Designing a nanobody against a protein from Alphaproteobacteria

The target is a protein from Alphaproteobacteria annotated as "RNA signal recognition particle 4.5S RNA", and the chain used here may be one domain of it. Its site combines strands, helices and loops, with methionines and aromatic residues lying among charged side chains.

Target sequence: MSYIDGFLLAVPNGNKEKYIESSKAFATYVKTHGALSVHEYWGDDVPDGKLTSFPMAVKLEPGETVVFSWIEWPDKATRDAGNKKMMEDPEMANMEMPFDGKRMMYGGFAKLIED

Starting nanobody sequence: QVQLVESGGGLVQAGDSLRLSCAASGRTFDIQLMAWFRQAPGKEREFVAAIQLYNGETYYADSVRGRFTISKDNAKNTVNLRMNSLKSEDTAIYYCAAPEGYAASPRFFRRDDAYWGQGTQVTVSS

Modelled complex:
Amino acid sequence: MSYIDGFLLAVPNGNKEKYIESSKAFATYVKTHGALSVHEYWGDDVPDGKLTSFPMAVKLEPGETVVFSWIEWPDKATRDAGNKKMMEDPEMANMEMPFDGKRMMYGGFAKLIED
Amino acid sequence: QVQLVESGGGLVQAGDSLRLSCAASGRTFDIQLMAWFRQAPGKEREFVAAIQLYNGETYYADSVRGRFTISKDNAKNTVNLRMNSLKSEDTAIYYCAAPEGYAASPRFFRRDDAYWGQGTQVTVSS
Repeated sequence: MSYIDGFLLAVPNGNKEKYIESSKAFATYVKTHGALSVHEYWGDDVPDGKLTSFPMAVKLEPGETVVFSWIEWPDKATRDAGNKKMMEDPEMANMEMPFDGKRMMYGGFAKLIED
Repeated sequence: QVQLVESGGGLVQAGDSLRLSCAASGRTFDIQLMAWFRQAPGKEREFVAAIQLYNGETYYADSVRGRFTISKDNAKNTVNLRMNSLKSEDTAIYYCAAPEGYAASPRFFRRDDAYWGQGTQVTVSS
């Protein structure tokens, strides 16, 4: 069953094009390590919330947009091997991150249904 | 805030083994990964090894794979680096690092946005 790495990010609006370019380069790279796809979605109609929300979860600031992103892997074993190669690859060091990474959230998720 | 204290550095001969330790204190609840970096004179700081604390997964630079072993001590927020078959090229200041949240992820692993220790000198004589 497929497996994903999920991300929530707070990206400054002025960095949208830098983020897209970085994500395209990353997608090319991670597919060489067995990823099926990379999905990037720019927040468009996202409630502000009262108790919790996507903006609250990433401590969104004025002039920023929530990005909802994931890497799809064919299974967890392939994901674990690919992540190991990324962590160990010196060329991944010093990649530009045009957002405040301290507010990012991430994790691995197993598929519950396929429909 | 997090404080990291390295220990175990010293002068050894080529072929020897050495064990470094890094103890984390302070608000350590959010540390997800601990790593070792090193910096030789006149060179940039380079990645050596890392361990994900929540699942124990380990990572190594190619130059040390098979010779160095990173491990965690479950009780103490302590991470160790056992360095076997040391070479003169391993001479450097070794730094313990705890990347903040996002930087523990493989996709966004950042080397410069972390808590850092003061470093411990390892010198390998030939």

Residues are numbered sequentially along each chain, not by an antibody scheme. All structures are computed, and every effect on binding comes from a computational score of the interface rather than from an experiment.

At the start, the binder's CDR2 and nearby framework meet the target's K84, M87 and E88, while CDR3 covers most of the remaining site. Each round tests a mutation on the reference, the best design so far.

Round 1 tests Y102F in CDR3, where the tyrosine rests against the target's K102 and M104. The score is essentially unchanged, and the reference stays. Phenylalanine contacts the target's M104 and M105, suggesting that the hydroxyl contributes little.

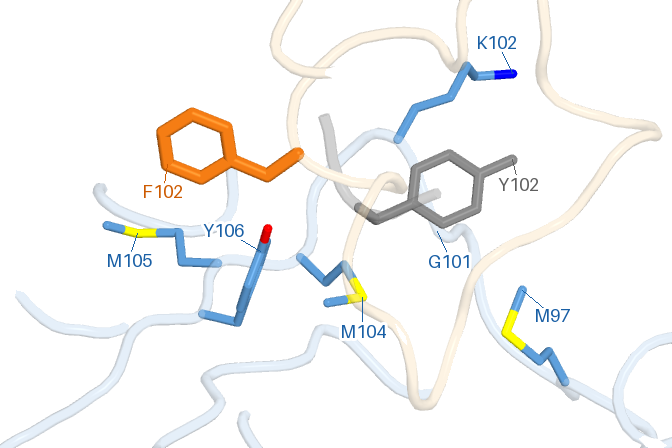
Y102F near target K102, M104 and M105, with the old side chain gray, the new one orange and target residues blue. These views use one predicted model apiece and draw its polar contacts as dashes; a bond that most other predictions lack is treated as absent in the text.

Round 2 makes S105N, replacing a CDR3 serine that lies against the target's Y106. The modelled interface deteriorates. Asparagine finds no stable contact, and the binder's F108 loses the target's F7. The larger amide may fit this space poorly.

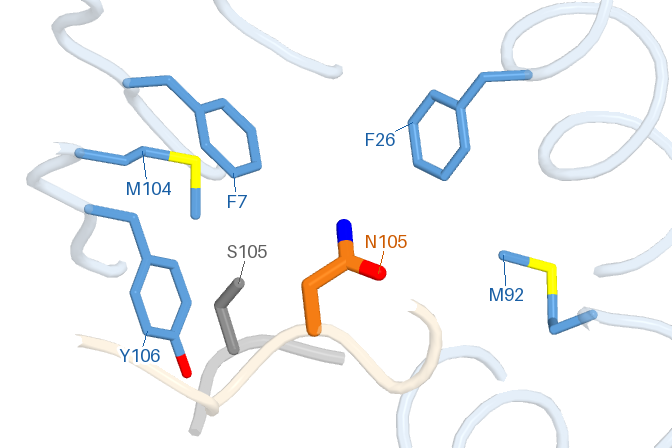
S105N with target F7, M104 and Y106.

In round 3, L33N changes a CDR1 leucine that only grazes the target's M87. The mutant scores below the reference. Asparagine grazes M87 too, but the binder's Y102 loses the target's M104, so leucine may help indirectly by supporting CDR3.

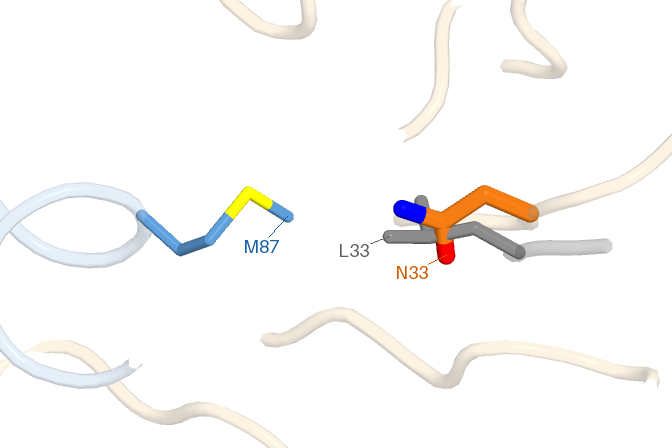
L33N beside target M87.

Round 4 introduces A104P at a CDR3 alanine in light contact with the target's M87 and Y106. It underperforms in silico. Proline still brushes M87, but the binder's F109 no longer packs there. The ring may force an unsuitable loop shape.

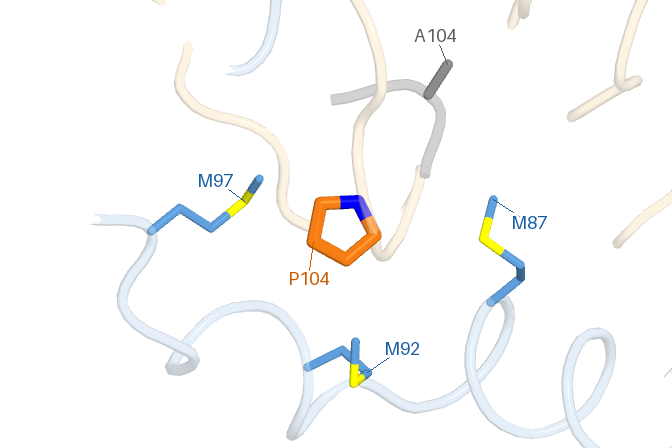
A104P near target M87, M92 and M97, with the old binder overlaid on the new pose.

Round 5 tests R107K. This CDR3 arginine packs against the target's F7 and F26, forms a salt bridge with E40 and hydrogen-bonds to S69. Lysine is inferior by the score. It keeps all these partners, so the contacts do not explain the difference, although arginine's flat guanidinium group generally offers more hydrogen bonds.

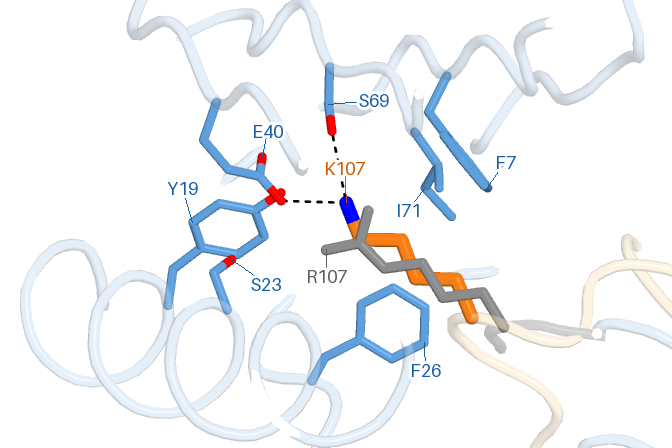
R107K among target F7, F26, E40 and S69.

Round 6 makes Y102G, removing the ring that lies on the target's K102 and M104. The modelled interface improves greatly, and this design becomes the reference. The new glycine forms a backbone-to-backbone hydrogen bond with the target's G101, and the binder's Q32 now packs against the target's Y106. Losing the side chain probably lets the two backbones approach.

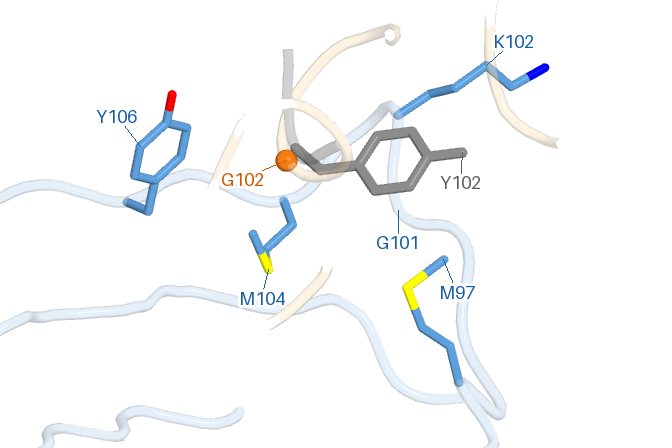
Y102G with target G101, K102, M104 and Y106.

In round 7, G101A adds a methyl group to the neighboring binder glycine, which skims the target's G101, K102, M104 and Y106. The design scores below the reference. Alanine and the binder's D113 both pack on the target's K102, but the binder's Q32 loses its packing on Y106. Even a methyl may disturb the loop's fit.

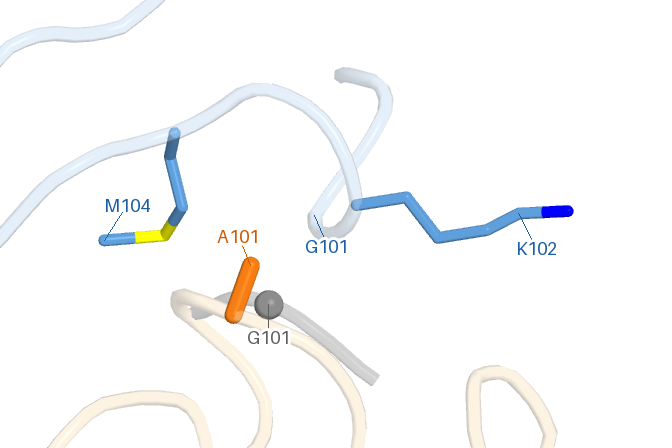
Binder G101A beside target G101, K102 and M104.

Round 8 tests A104Y, at an alanine that now only brushes the target's Y106. The mutant underperforms in silico. Tyrosine packs on the target's M87 and other CDR3 contacts appear, but the binder's Q32 loses its hydrogen bond and packing with Y106, and its G102 switches backbone partners from target G101 to K102. As with proline, a larger residue seems to unsettle the loop.

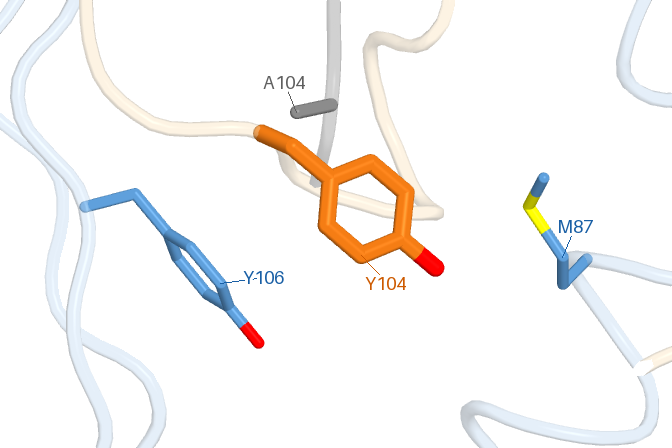
A104Y with target M87 and Y106.

Round 9 makes G102E at the glycine bonded to the target's G101 backbone. The modelled interface deteriorates. Glutamate makes only glancing contact with the target's K102 and M104, with no salt bridge, and both the backbone bond and the binder's Q32 contacts with Y106 disappear. A side chain here probably obstructs the close approach.

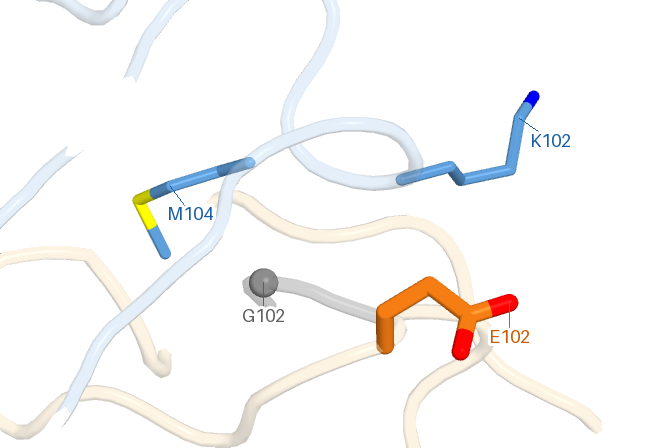
G102E near target K102 and M104, with the old binder overlaid on the new pose.

In round 10, P106G replaces the CDR3 proline seated on the target's helical N83, M86 and M87. It scores far below the reference. Glycine makes only faint contact with M86, M87 and M92, and the loop's backbone bonds rearrange. Proline likely supplies both a fitted nonpolar surface and rigidity.

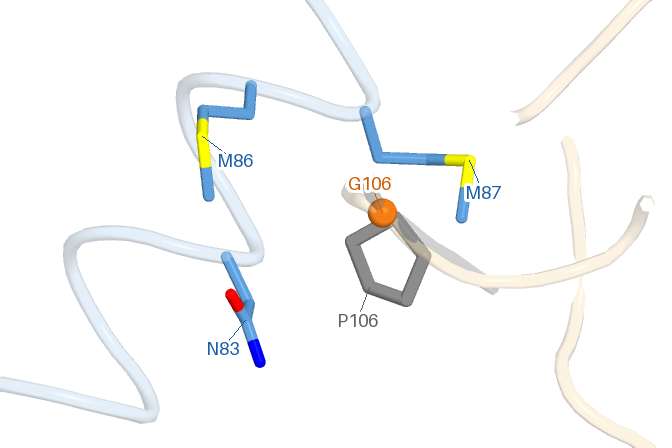
P106G against target N83, M86 and M87.

Round 11 tests G102T, again at the glycine paired with the target's G101. Threonine is inferior by the score. It hydrogen-bonds to the target's M104 backbone, but the binder's Q32 loses its packing on Y106, and its E57 comes near the like-charged target D80. Glycine now outscores every alternative tried here, consistent with a need for room or flexibility.

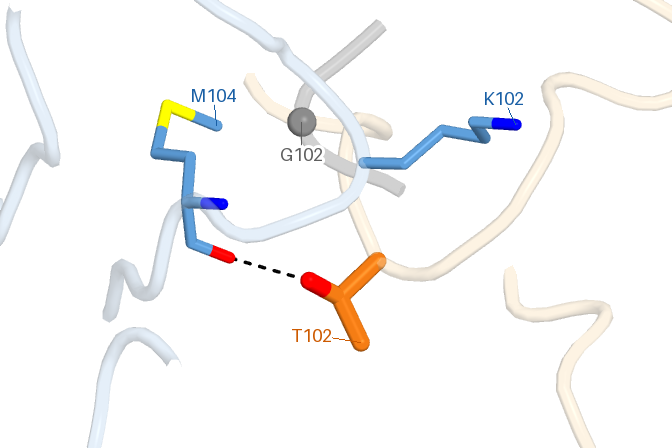
G102T near target K102 and M104, with the old binder overlaid on the new pose.

Round 12 makes R107M at the arginine that engages the target's F7, F26, E40 and S69. The modelled interface deteriorates sharply. Methionine packs on F26 and M86, but the salt bridge and hydrogen bond vanish and the binder shifts its pose. Alongside the milder loss with lysine, this suggests that positive charge matters here and that arginine presents it best.

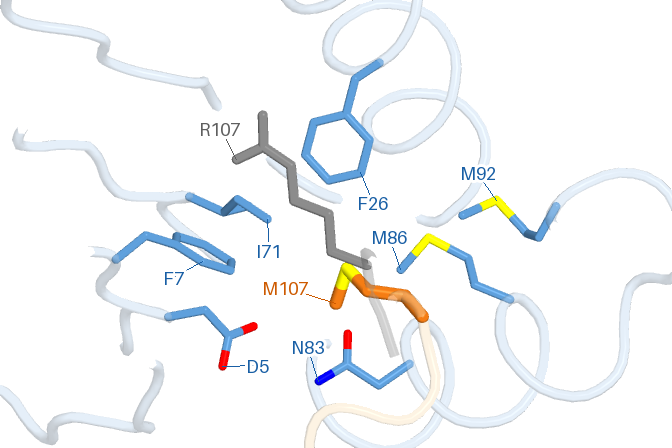
R107M with target F7, F26 and M86.

In round 13, F108M replaces a CDR3 phenylalanine nestled among the target's F7, L9, M97, F99 and M104. The mutant outperforms the reference in silico and takes its place. Methionine keeps M97, F99 and M104, exchanging F7 and L9 for G101. New backbone bonds join binder G102 to target K102 and binder A103 to target G101. The binder's R107 trades the target's S69 for Y19, while its Q32 loses its packing on Y106. A flexible nonpolar chain may let the loop settle more closely.

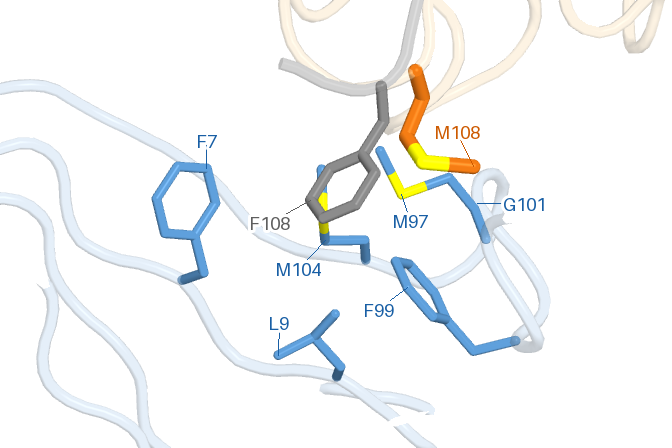
F108M among target F7, L9, M97, F99, G101 and M104.

Round 14 tests P106L at the proline on the target's N83, M86 and M87. It scores far below the reference. Leucine keeps N83 and M87 but loses M86. Since glycine also fares badly, proline's shape and backbone constraint probably matter more than nonpolar bulk alone.

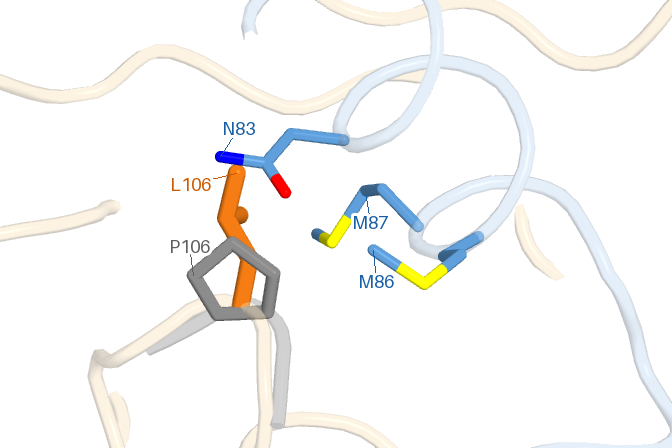
P106L against target N83, M86 and M87.

Round 15 introduces R111I. In the reference, this CDR3 arginine hydrogen-bonds to the backbone of the target's M92 and M95 and packs on A93. Isoleucine is greatly inferior by the score. It holds no lasting contact, although the binder's R110 picks up M95. A short nonpolar chain presumably cannot replace arginine's reach and hydrogen-bond donors.

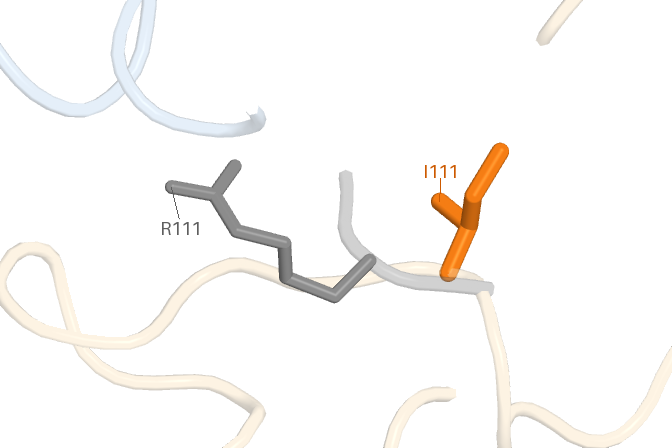
R111I with the old binder overlaid on the new pose and no target residue near enough to draw.

In round 16, S105L replaces the serine against the target's Y106. The design underperforms by a wide margin in silico. Leucine packs on the target's M104 and Y106, but binder-to-target hydrogen bonds are lost from Q32 to Y106, G102 to K102 and R107 to Y19. Its bulk likely displaces neighboring residues.

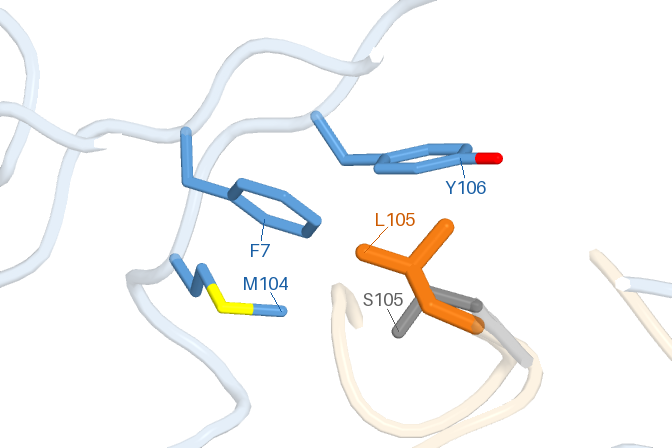
S105L with target F7, M104 and Y106.

Round 17 makes S105G, removing the same serine's side chain from beside the target's Y106. The modelled interface deteriorates greatly. Glycine only skims the target's M87 and Y106, while binder G102 loses target G101, binder P106 loses target M86 and binder R110 loses target A93. With asparagine and leucine also scoring lower, serine appears to give enough support without crowding.

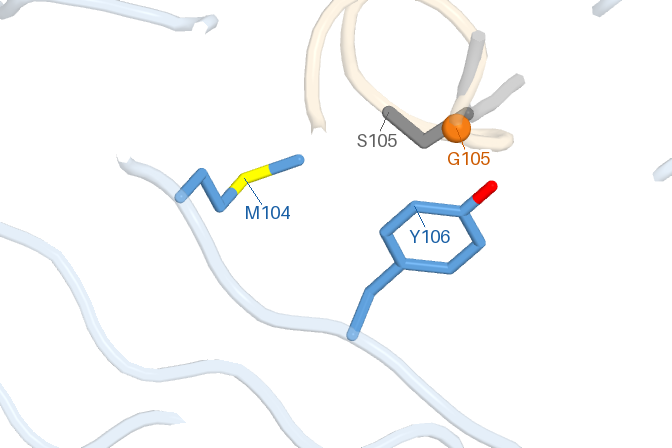
S105G beside target M104 and Y106.

The best design is the one from round 13, carrying Y102G and F108M. It scores far above the starting nanobody, and its interface is predicted with confidence.

Final nanobody sequence: QVQLVESGGGLVQAGDSLRLSCAASGRTFDIQLMAWFRQAPGKEREFVAAIQLYNGETYYADSVRGRFTISKDNAKNTVNLRMNSLKSEDTAIYYCAAPEGGAASPRMFRRDDAYWGQGTQVTVSS

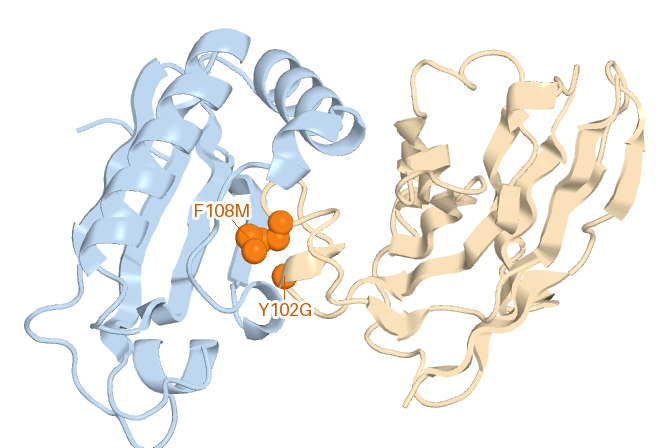
The final complex, with the target pale blue, the binder pale orange and side chains that differ from the start as orange spheres.

For this target, the predictions favor a CDR3 that pairs its backbone with the target's G101 and K102. Among the residues tried, this means glycine at binder positions 101 and 102, alanine at 104 and serine at 105. Proline at 106 suits the target's helix at N83, M86 and M87, and flexible, nonpolar methionine at 108 suits the patch of M97, F99 and M104.

Arginine is preferred at binder position 107, where it reaches the target's E40 and Y19 beside F7 and F26, and at 111, where it bonds to the M92 and M95 backbone. Leucine is better kept at binder position 33. The binder's E57, T58, Y59, Y60 and R65 engage the target around K84 and E88, though these positions remain untested.

The models argue against adding bulk at binder positions 101, 102, 104 and 105, loosening the loop with glycine at 105 or 106, and making either of the two arginines nonpolar. A new contact is a poor trade when it disturbs the fit of the surrounding loop.